User: How does a binder grip a site where greasy, aromatic side chains lie among acidic ones? The target is a lipocalin-like protein from Marinigracilibium pacificum, and the design is a 63-residue minibinder.

Target: MLKKSYFLIFACLFVFGLASCGNEEVVNSPLIGTKWIESKMVSENCDDPELNEIDDTGCSDGFCQNLTFTQSTIIHEFVENGQATVDDGPGLPYESDGTYIYADGEKFKYKIEGDKLTIYFDSKSEGDACDEYVVFVAEN

Starting design: QPPRPFRLSPEEARILLEVLAEVGKSEAGFREVQRRLVEAGFPERSLFSLYMLRKLAARRARR

A model of the two together, with the target as the first chain:
Amino acid sequence: MLKKSYFLIFACLFVFGLASCGNEEVVNSPLIGTKWIESKMVSENCDDPELNEIDDTGCSDGFCQNLTFTQSTIIHEFVENGQATVDDGPGLPYESDGTYIYADGEKFKYKIEGDKLTIYFDSKSEGDACDEYVVFVAEN
Amino acid sequence: QPPRPFRLSPEEARILLEVLAEVGKSEAGFREVQRRLVEAGFPERSLFSLYMLRKLAARRARR
């Protein structure tokens, strides 16, 4: 109970105090260094069910997109007739918290399931709200 | 500043579809959409966002 016990309690408290100094960071890890090819775009659960749609064209009509995630940017490339055309800008800055991608002044829920990346787009408007998302497949 | 929901106004949709019909669904077409929207007083959108918004605009035009 005496000095030794008190000393151990102080050491634990000091470690807690120092640990708070460099804790938690924004987590981008599942996306960093990954490349994705557009596979399909889906609108579902629409307020107007006639607007439900699955467009699984992907790159098959000769025009689609690729996404590459670096540490801090999304590199967006159009693909025209099998040839990627590099966006000549600096890339789109992004952050991620494991649930959302924050880019372009917007936020997009996302998830990675095996070789698939799904990015959700909140397209709320009166009379045609849908669950909207794009599915990408990993390039490897 | 908090991120805003992803939205496309009817006028933005009209410009997007008009430009793509005029120039074509291509990188040049989407860059022209970007330029025309800013010229019309709308916030600049990335090519990433505009590509996604095309599908929304086309769907809304069918109803």
């Amino acid at each position: 109970m005496l000095k030794k016990s008190y000393f151990l309690i102080f050491a634990c408290l000091f470690v807690f105090g120092l640990a708070s100094c460099g804790n938690e960071e924004v987590v981008n890890s599942p996306l960093i260094g990954t490349k994705w090819i557009e596979s399909k775009m889906v609108s579902e659960n629409c307020d107007d069910p006639e607007l439900n749609e699955i467009d699984d064209t992907g790159c098959s009509d000769g025009f689609c997109q690729n996404l590459t995630f670096t540490q801090s940017t999304i590199i967006h490339e159009f693909v025209e007739n099998g040839q990627a055309t590099v966006d000549d800008g600096p890339g789109l800055p992004y952050e991620s918290d494991g649930t959302y991608i924050y880019a372009d002044g917007e936020k997009f829920k996302y998830k990675i399931e095996g070789d698939k990346l799904t990015i959700y787009f909140d397209s709320k408007s009166e009379g045609d709200a849908c669950d909207e998302y794009v599915v990408f497949v990993a390039e490897n | 500043q908090p991120p805003r929901p992803f939205r496309l106004s009817p006028e933005e949709a009209r410009i997007l579809l008009e430009v793509l019909a005029e120039v074509g669904k291509s990188e040049a077409g989407f860059r022209e959409v970007q330029r025309r929207l800013v010229e019309a007083g709308f916030p600049e959108r990335s090519l990433f966002s505009l590509y996604m918004l095309r599908k929304l605009a086309a769907r809304r035009a069918r109803r």

Reply: It has to cover nonpolar surface while accommodating charges that are costly to take out of water. All structures and outcomes here are computed predictions about the interface, not measurements.

User: Should I worry about what Tyr51Arg does to binding?

Reply: Yes, binding is predicted to worsen greatly. In the binder's third helix, Tyr51 hydrogen-bonds to target Glu38 and lies against Phe63, Cys64, Gln65 and Phe78. With arginine, the binder cannot be placed reliably. A flexible, charged chain is probably a poor substitute for a ring here.

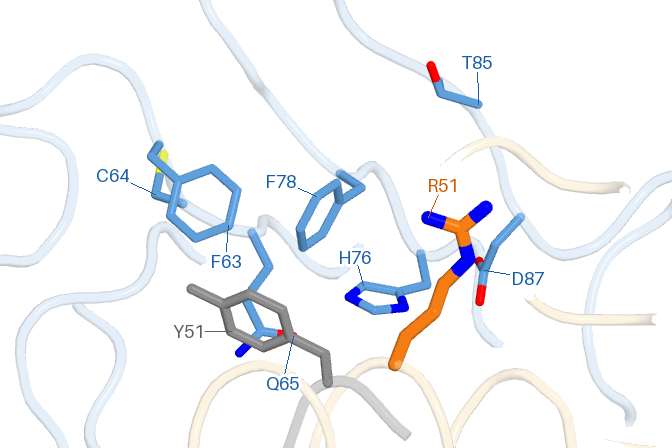
Tyr51Arg near target Phe63, Gln65 and Phe78, with the old side chain gray, the new one orange and target residues blue. Only one of the repeated predictions is pictured each time, with dashes for its possible hydrogen bonds; some don't hold up in repeat predictions, and the text doesn't count them.

User: Rate Phe48Asn as positive, negative or null for affinity.

Reply: Strongly negative, by prediction. Phe48, also in the third helix, nestles among target Leu67, His76, Leu92 and Phe108. The mutant has no trustworthy bound arrangement, plausibly because a small polar amide cannot fill this largely hydrophobic pocket.

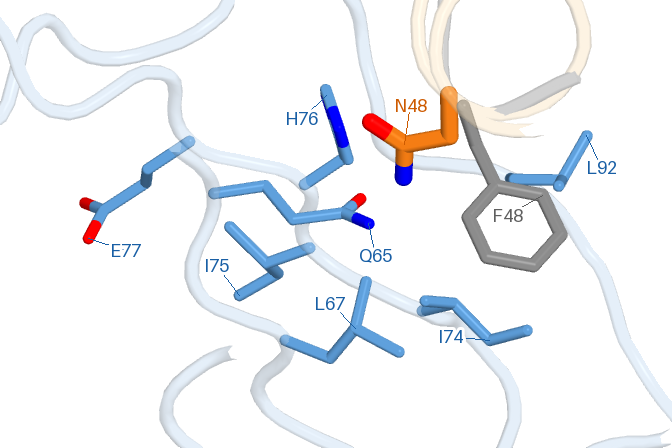
Phe48Asn laid onto the earlier design's pose, with target Leu67, His76 and Leu92.

User: Characterise the effect of Arg59Phe on binding.

Reply: Neutral: predicted binding is about the same. Late in the third helix, Arg59 hydrogen-bonds to target Ser43, touches Leu51 and pairs with Glu132. Phenylalanine rests on target Leu51 and Ala129, while binder Lys55 and Arg62 lose salt bridges. Nonpolar contact may offset the polar losses. The edit is not kept.

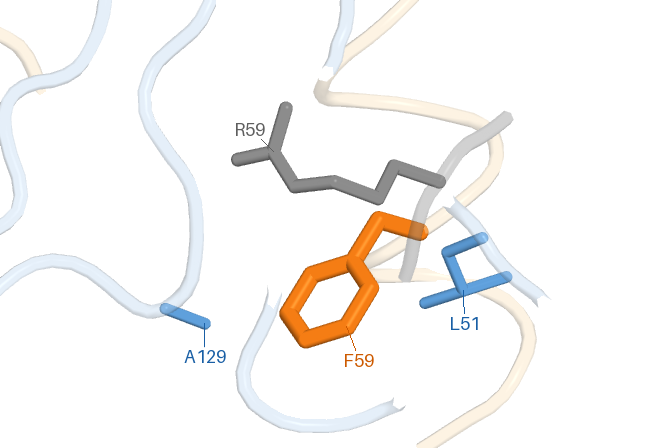
Arg59Phe with target Leu51 and Ala129, the old binder laid onto the new pose.

User: True or false: with Phe30Met, the binder binds less well than the best design so far.

Reply: True, it is predicted to bind far less well. Phe30, in the second helix, sits against target Phe63 and Phe78, whereas methionine finds no lasting partner. The binder shifts, making some new contacts, but its Phe6 leaves target Glu106 and Phe108. The ring may help set the binder's orientation.

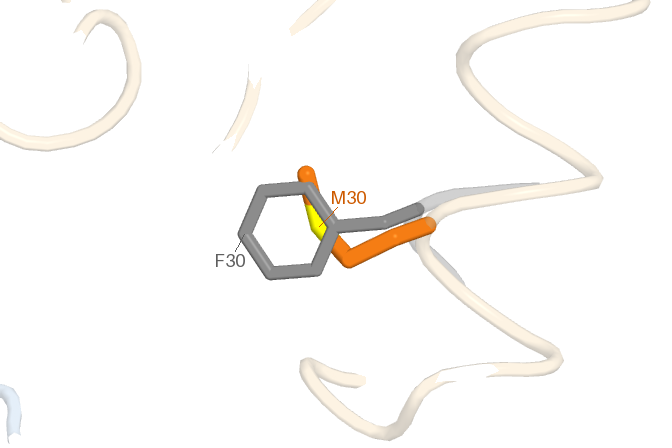
Phe30Met, the old binder laid onto the new pose, with no target residue near enough to draw.

User: Does Phe48Lys reduce how well the binder holds onto the target?

Reply: Yes, the predicted hold is much reduced. The ring's fit against target Leu67, His76, Leu92 and Phe108 gives way to no dependable placement at all. Lysine is longer than asparagine, but burying its charge is probably costly.

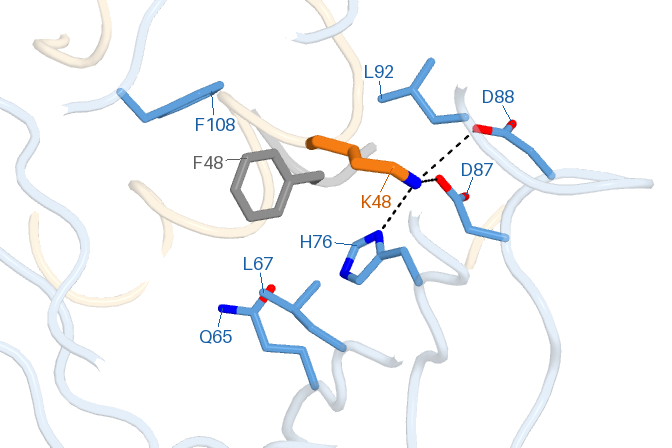
Phe48Lys with target Leu67, His76, Asp88, Leu92 and Phe108.

User: Should I be concerned about Arg4Glu/Leu47Phe?

Reply: No, the pair is predicted to leave binding much as it is. Arg4, in the binder's opening loop, shares a backbone hydrogen bond with target Gly105; glutamate only grazes Glu106 and Lys124. In the third helix, position 47 keeps target Phe78 and trades Asp87 for His76. The separate effects are unknown, and neither edit is kept.

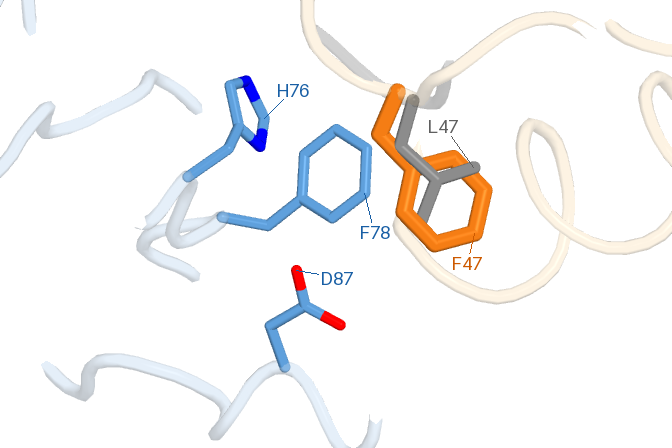
Leu47Phe with target His76, Phe78 and Asp87.

User: Is Leu56Gln positive, negative or null for affinity?

Reply: Positive, the predictions suggest, and this mutant becomes the best design so far. The third-helix position only brushes target Glu132, before and after. Binder Lys55 settles against target Asp55, while some polar links elsewhere disappear. Glutamine may suit the acidic surroundings, but the contacts do not clearly explain the gain.

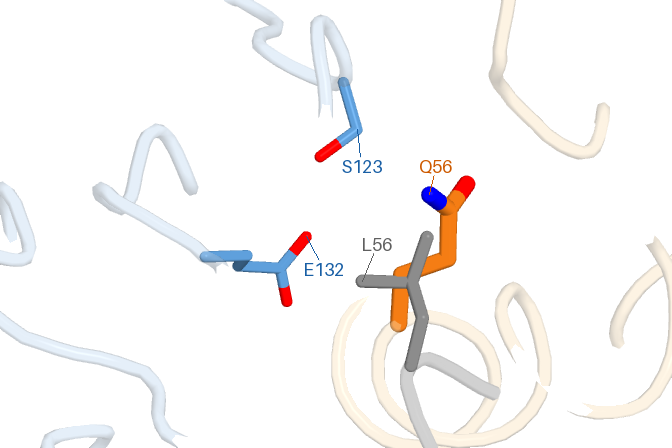
Leu56Gln with target Ser123 and Glu132.

User: How would you characterise Tyr51His?

Reply: Unfavourable: modelled binding suffers. Histidine still meets target Phe63, Gln65 and Phe78 and hydrogen-bonds to Gln65, but loses tyrosine's contact and hydrogen bond with Glu38. Taken with the arginine mutant, this suggests that both the ring and the hydroxyl's reach matter.

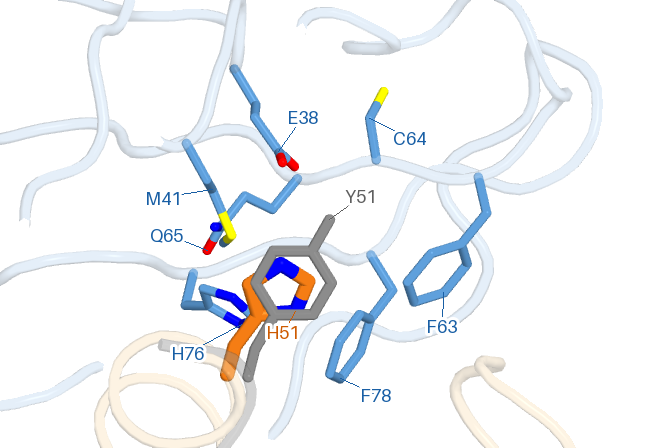
Tyr51His with target Glu38, Phe63, Gln65 and Phe78.

User: True or false: Phe48Tyr weakens binding relative to the best design so far.

Reply: False; it is expected to bind about as well. Tyrosine touches the same target residues, Leu67, His76, Leu92 and Phe108, supporting the idea that this pocket prefers an aromatic ring. Phenylalanine stays.

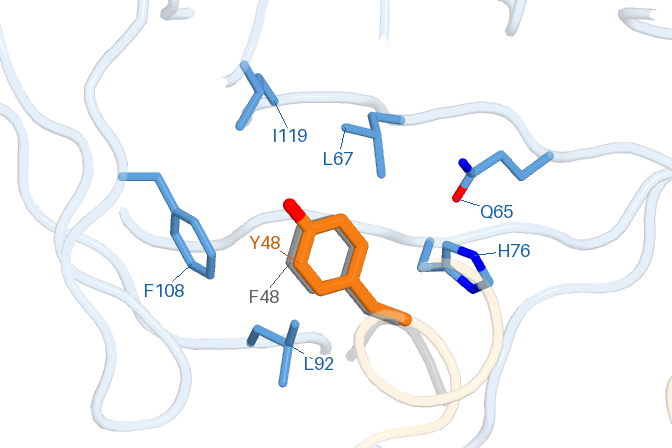
Phe48Tyr with target Leu67, His76, Leu92 and Phe108.

User: Does Lys55Ile loosen the binder's hold?

Reply: No, the computed hold is essentially unaffected. This third-helix lysine touches target Met41 and forms salt bridges with Glu53 and Asp55. Isoleucine instead lies against target Met41, Val42 and Phe121, apparently an even exchange of charge pairing for hydrophobic contact. Lysine stays.

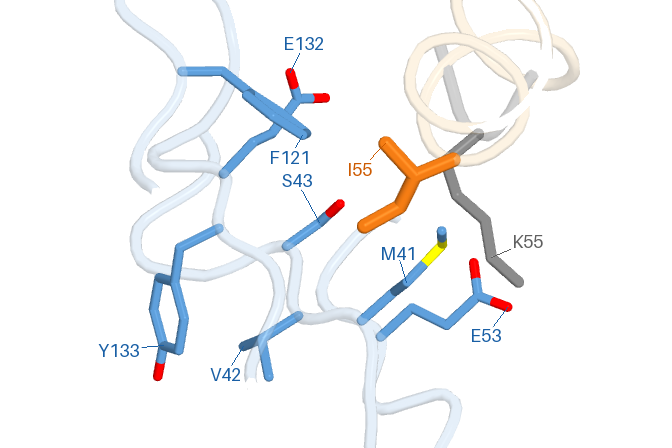
Lys55Ile with target Met41, Val42, Glu53 and Phe121.

User: Is Lys25Pro/Glu27Leu anything to worry about?

Reply: No, it is predicted to enhance binding, and both edits are carried forward. In the loop before the second helix, proline gives up lysine's salt bridge with target Asp61 but stays on Phe63. Within that helix, Glu27 hydrogen-bonds to target Thr85 yet sits near the like-charged Glu80; leucine rests against Phe78 and Thr85 without that repulsion. Binder Phe6, Gln56 and Arg59 also gain hydrogen bonds. Charge relief is a plausible cause, but neither edit is tested alone.

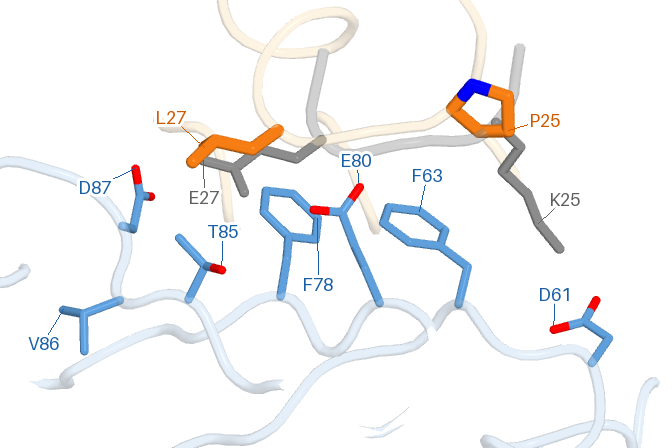
Lys25Pro/Glu27Leu with target Asp61, Phe63, Phe78, Glu80 and Thr85.

User: Rate Leu16Ala for affinity: positive, negative or null.

Reply: Negative, as modelled. Neither residue at this first-helix position keeps in touch with the target, yet binder Arg31 loses its salt bridge with target Asp88, and binder Tyr51 leaves target Cys64. Leucine may support the fold that positions them.

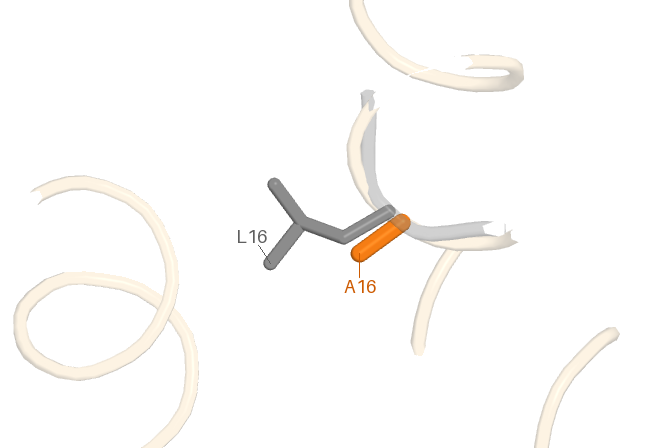
Leu16Ala, with no target residue close enough to show.

User: Describe the effect of Val33Ala on binding.

Reply: Neutral: predicted binding hardly changes. Neither side chain at this second-helix position engages the target consistently. Binder Leu27 gains contact with target Asp87, while binder Arg59 loses its hydrogen bond to target Ser43. Valine stays, though its bulk seems dispensable.

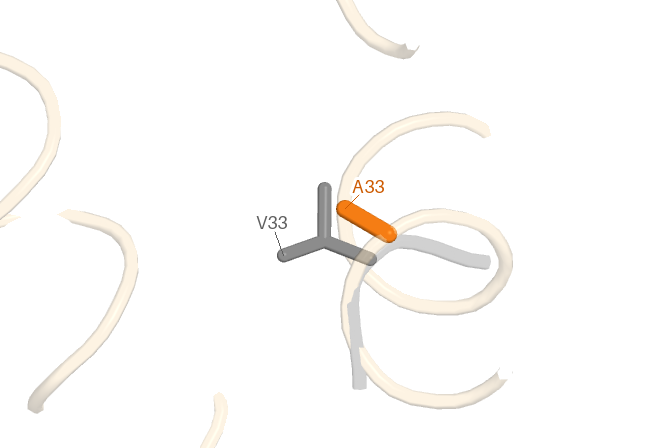
Val33Ala, with no target residue within drawing range.

User: True or false: the Phe6Asn mutant binds less well than the best design so far.

Reply: True, its predicted binding is weaker. From the opening loop, Phe6 lies against target Glu106, Phe108 and Phe121. Asparagine still touches both rings and hydrogen-bonds with target Glu106, Asp122 and Ser123. Those bonds apparently cannot repay the loss of a broad nonpolar surface.

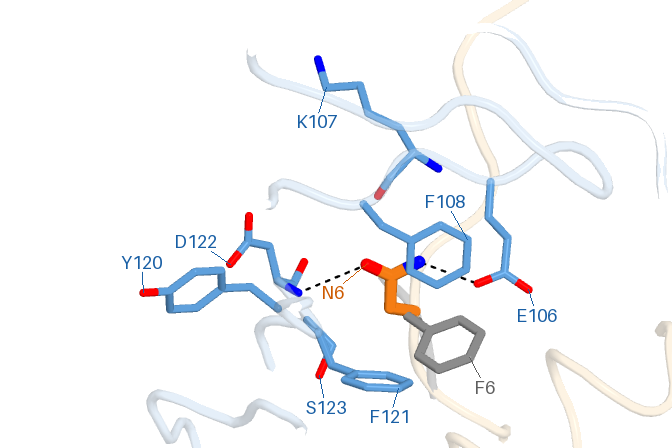
Phe6Asn with target Glu106, Phe108, Phe121, Asp122 and Ser123.

User: Does Ser46Pro reduce the hold on the target?

Reply: Yes, the modelled hold is reduced. Just before the third helix, Ser46 touches target Leu92 and hydrogen-bonds to Asp104 through both backbone and side chain. Proline touches both residues but has neither a backbone NH nor a hydroxyl, which probably explains the loss.

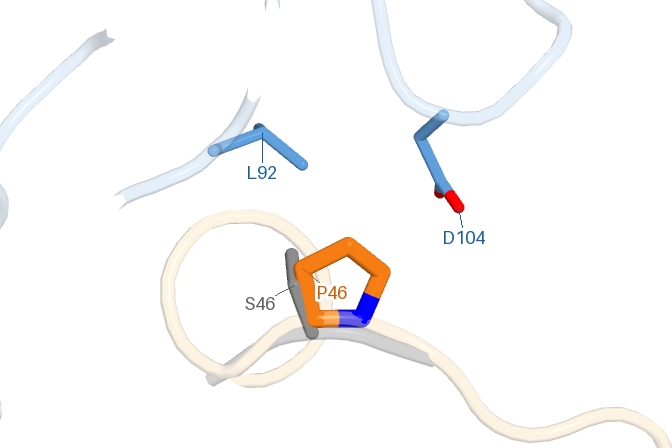
Ser46Pro with target Leu92 and Asp104.

User: Should Phe48Arg/Met52Leu concern me?

Reply: Yes, binding is expected to worsen. Arginine keeps target His76 and pairs with Asp88, but abandons Leu67, Leu92 and Phe108. One helical turn along, leucine keeps methionine's contact with target Phe121 but exchanges Val134 and Phe136 for Met41. The binder also shifts. Losing the ring is a likely cause, given the other mutants at position 48, though Met52Leu may contribute.

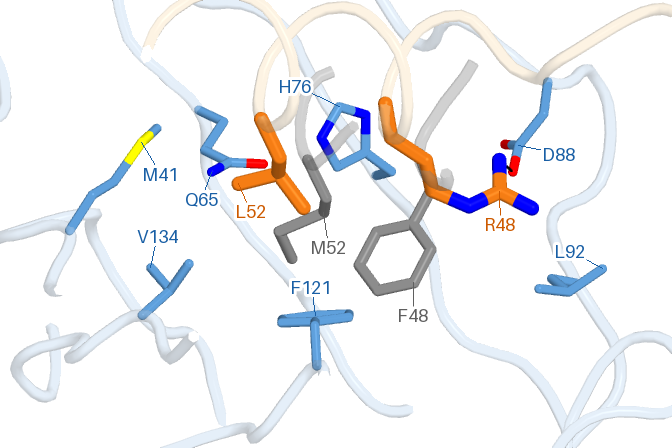
Phe48Arg/Met52Leu with target Met41, His76, Asp88 and Phe121.

User: Would you rate Arg54Gln positive, negative or null?

Reply: Strongly positive for predicted affinity, so it joins the best design so far. Neither residue at this third-helix position has a stable target partner. Elsewhere, the backbones of binder Leu47 and Phe48 gain hydrogen bonds to target Asp88, while binder Arg31 loses its salt bridge there and some other contacts lapse. The effect seems indirect, and the contacts leave its size unexplained.

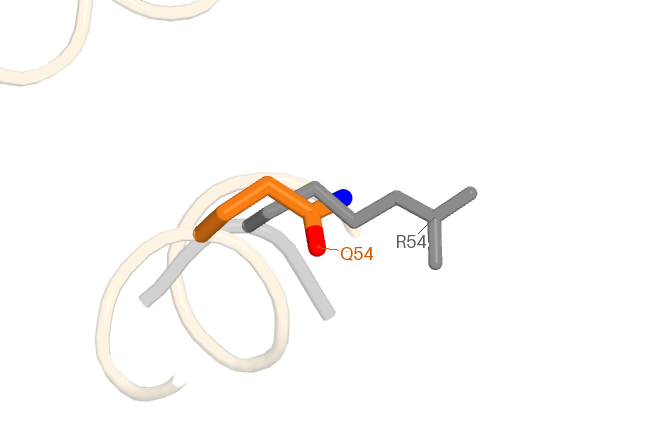
Arg54Gln, with no target residue near enough to appear.

User: Characterise what Arg59Glu does to binding.

Reply: Very unfavourable: computed binding suffers greatly. In the best design so far, Arg59 hydrogen-bonds to target Ser43 and the backbones of Met41 and Glu53, and pairs with Glu53's charge. Glutamate loses these links and sits close to target Glu53 and Glu132. Since phenylalanine is tolerated in the starting design, repulsion probably matters more than the missing arginine.

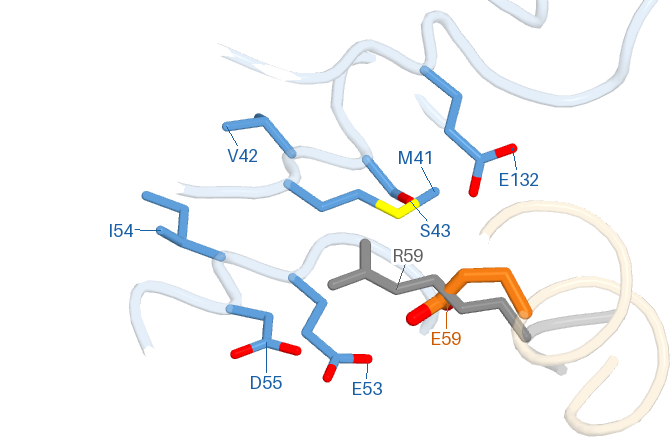
Arg59Glu with target Met41, Ser43, Glu53 and Glu132.

User: Which design is best overall?

Reply: The one carrying Lys25Pro/Glu27Leu/Arg54Gln/Leu56Gln. It is predicted to bind far better than the start, and its interface is modelled with confidence.

Final design: QPPRPFRLSPEEARILLEVLAEVGPSLAGFREVQRRLVEAGFPERSLFSLYMLQKQAARRARR

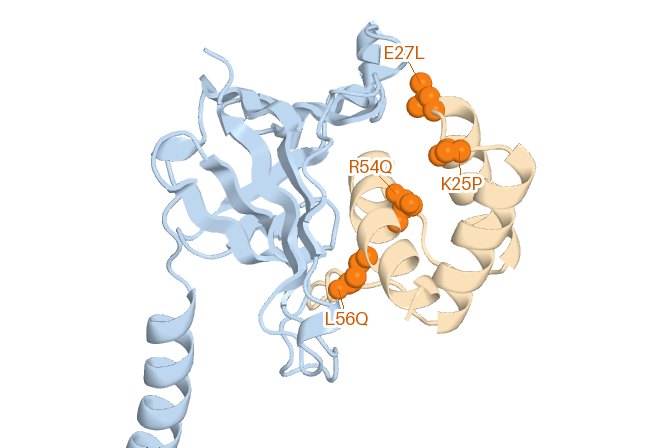
The whole final complex, target pale blue and binder pale orange, with the side chains changed by Lys25Pro/Glu27Leu/Arg54Gln/Leu56Gln as orange spheres.

User: What does this target want from a binder?

Reply: The predictions favour aromatic anchors. These are phenylalanine or tyrosine at binder position 48, for the target pocket of Leu67, His76, Leu92 and Phe108; tyrosine at 51, reaching target Glu38; phenylalanine at 30, against target Phe78; and phenylalanine at 6, over target Phe108 and Phe121.

Around them, they favour a hydrogen-bond donor such as serine at binder position 46, neutral glutamines at 54 and 56, proline at 25 together with leucine at 27, and leucine at 16, probably for structural support. Positions 55 and 59 accept either the positive or the hydrophobic side chains tried.

They argue against replacing the anchors with small polar, flexible or charged side chains, putting proline at binder position 46, or placing a negative charge at 59, beside the target's own acids.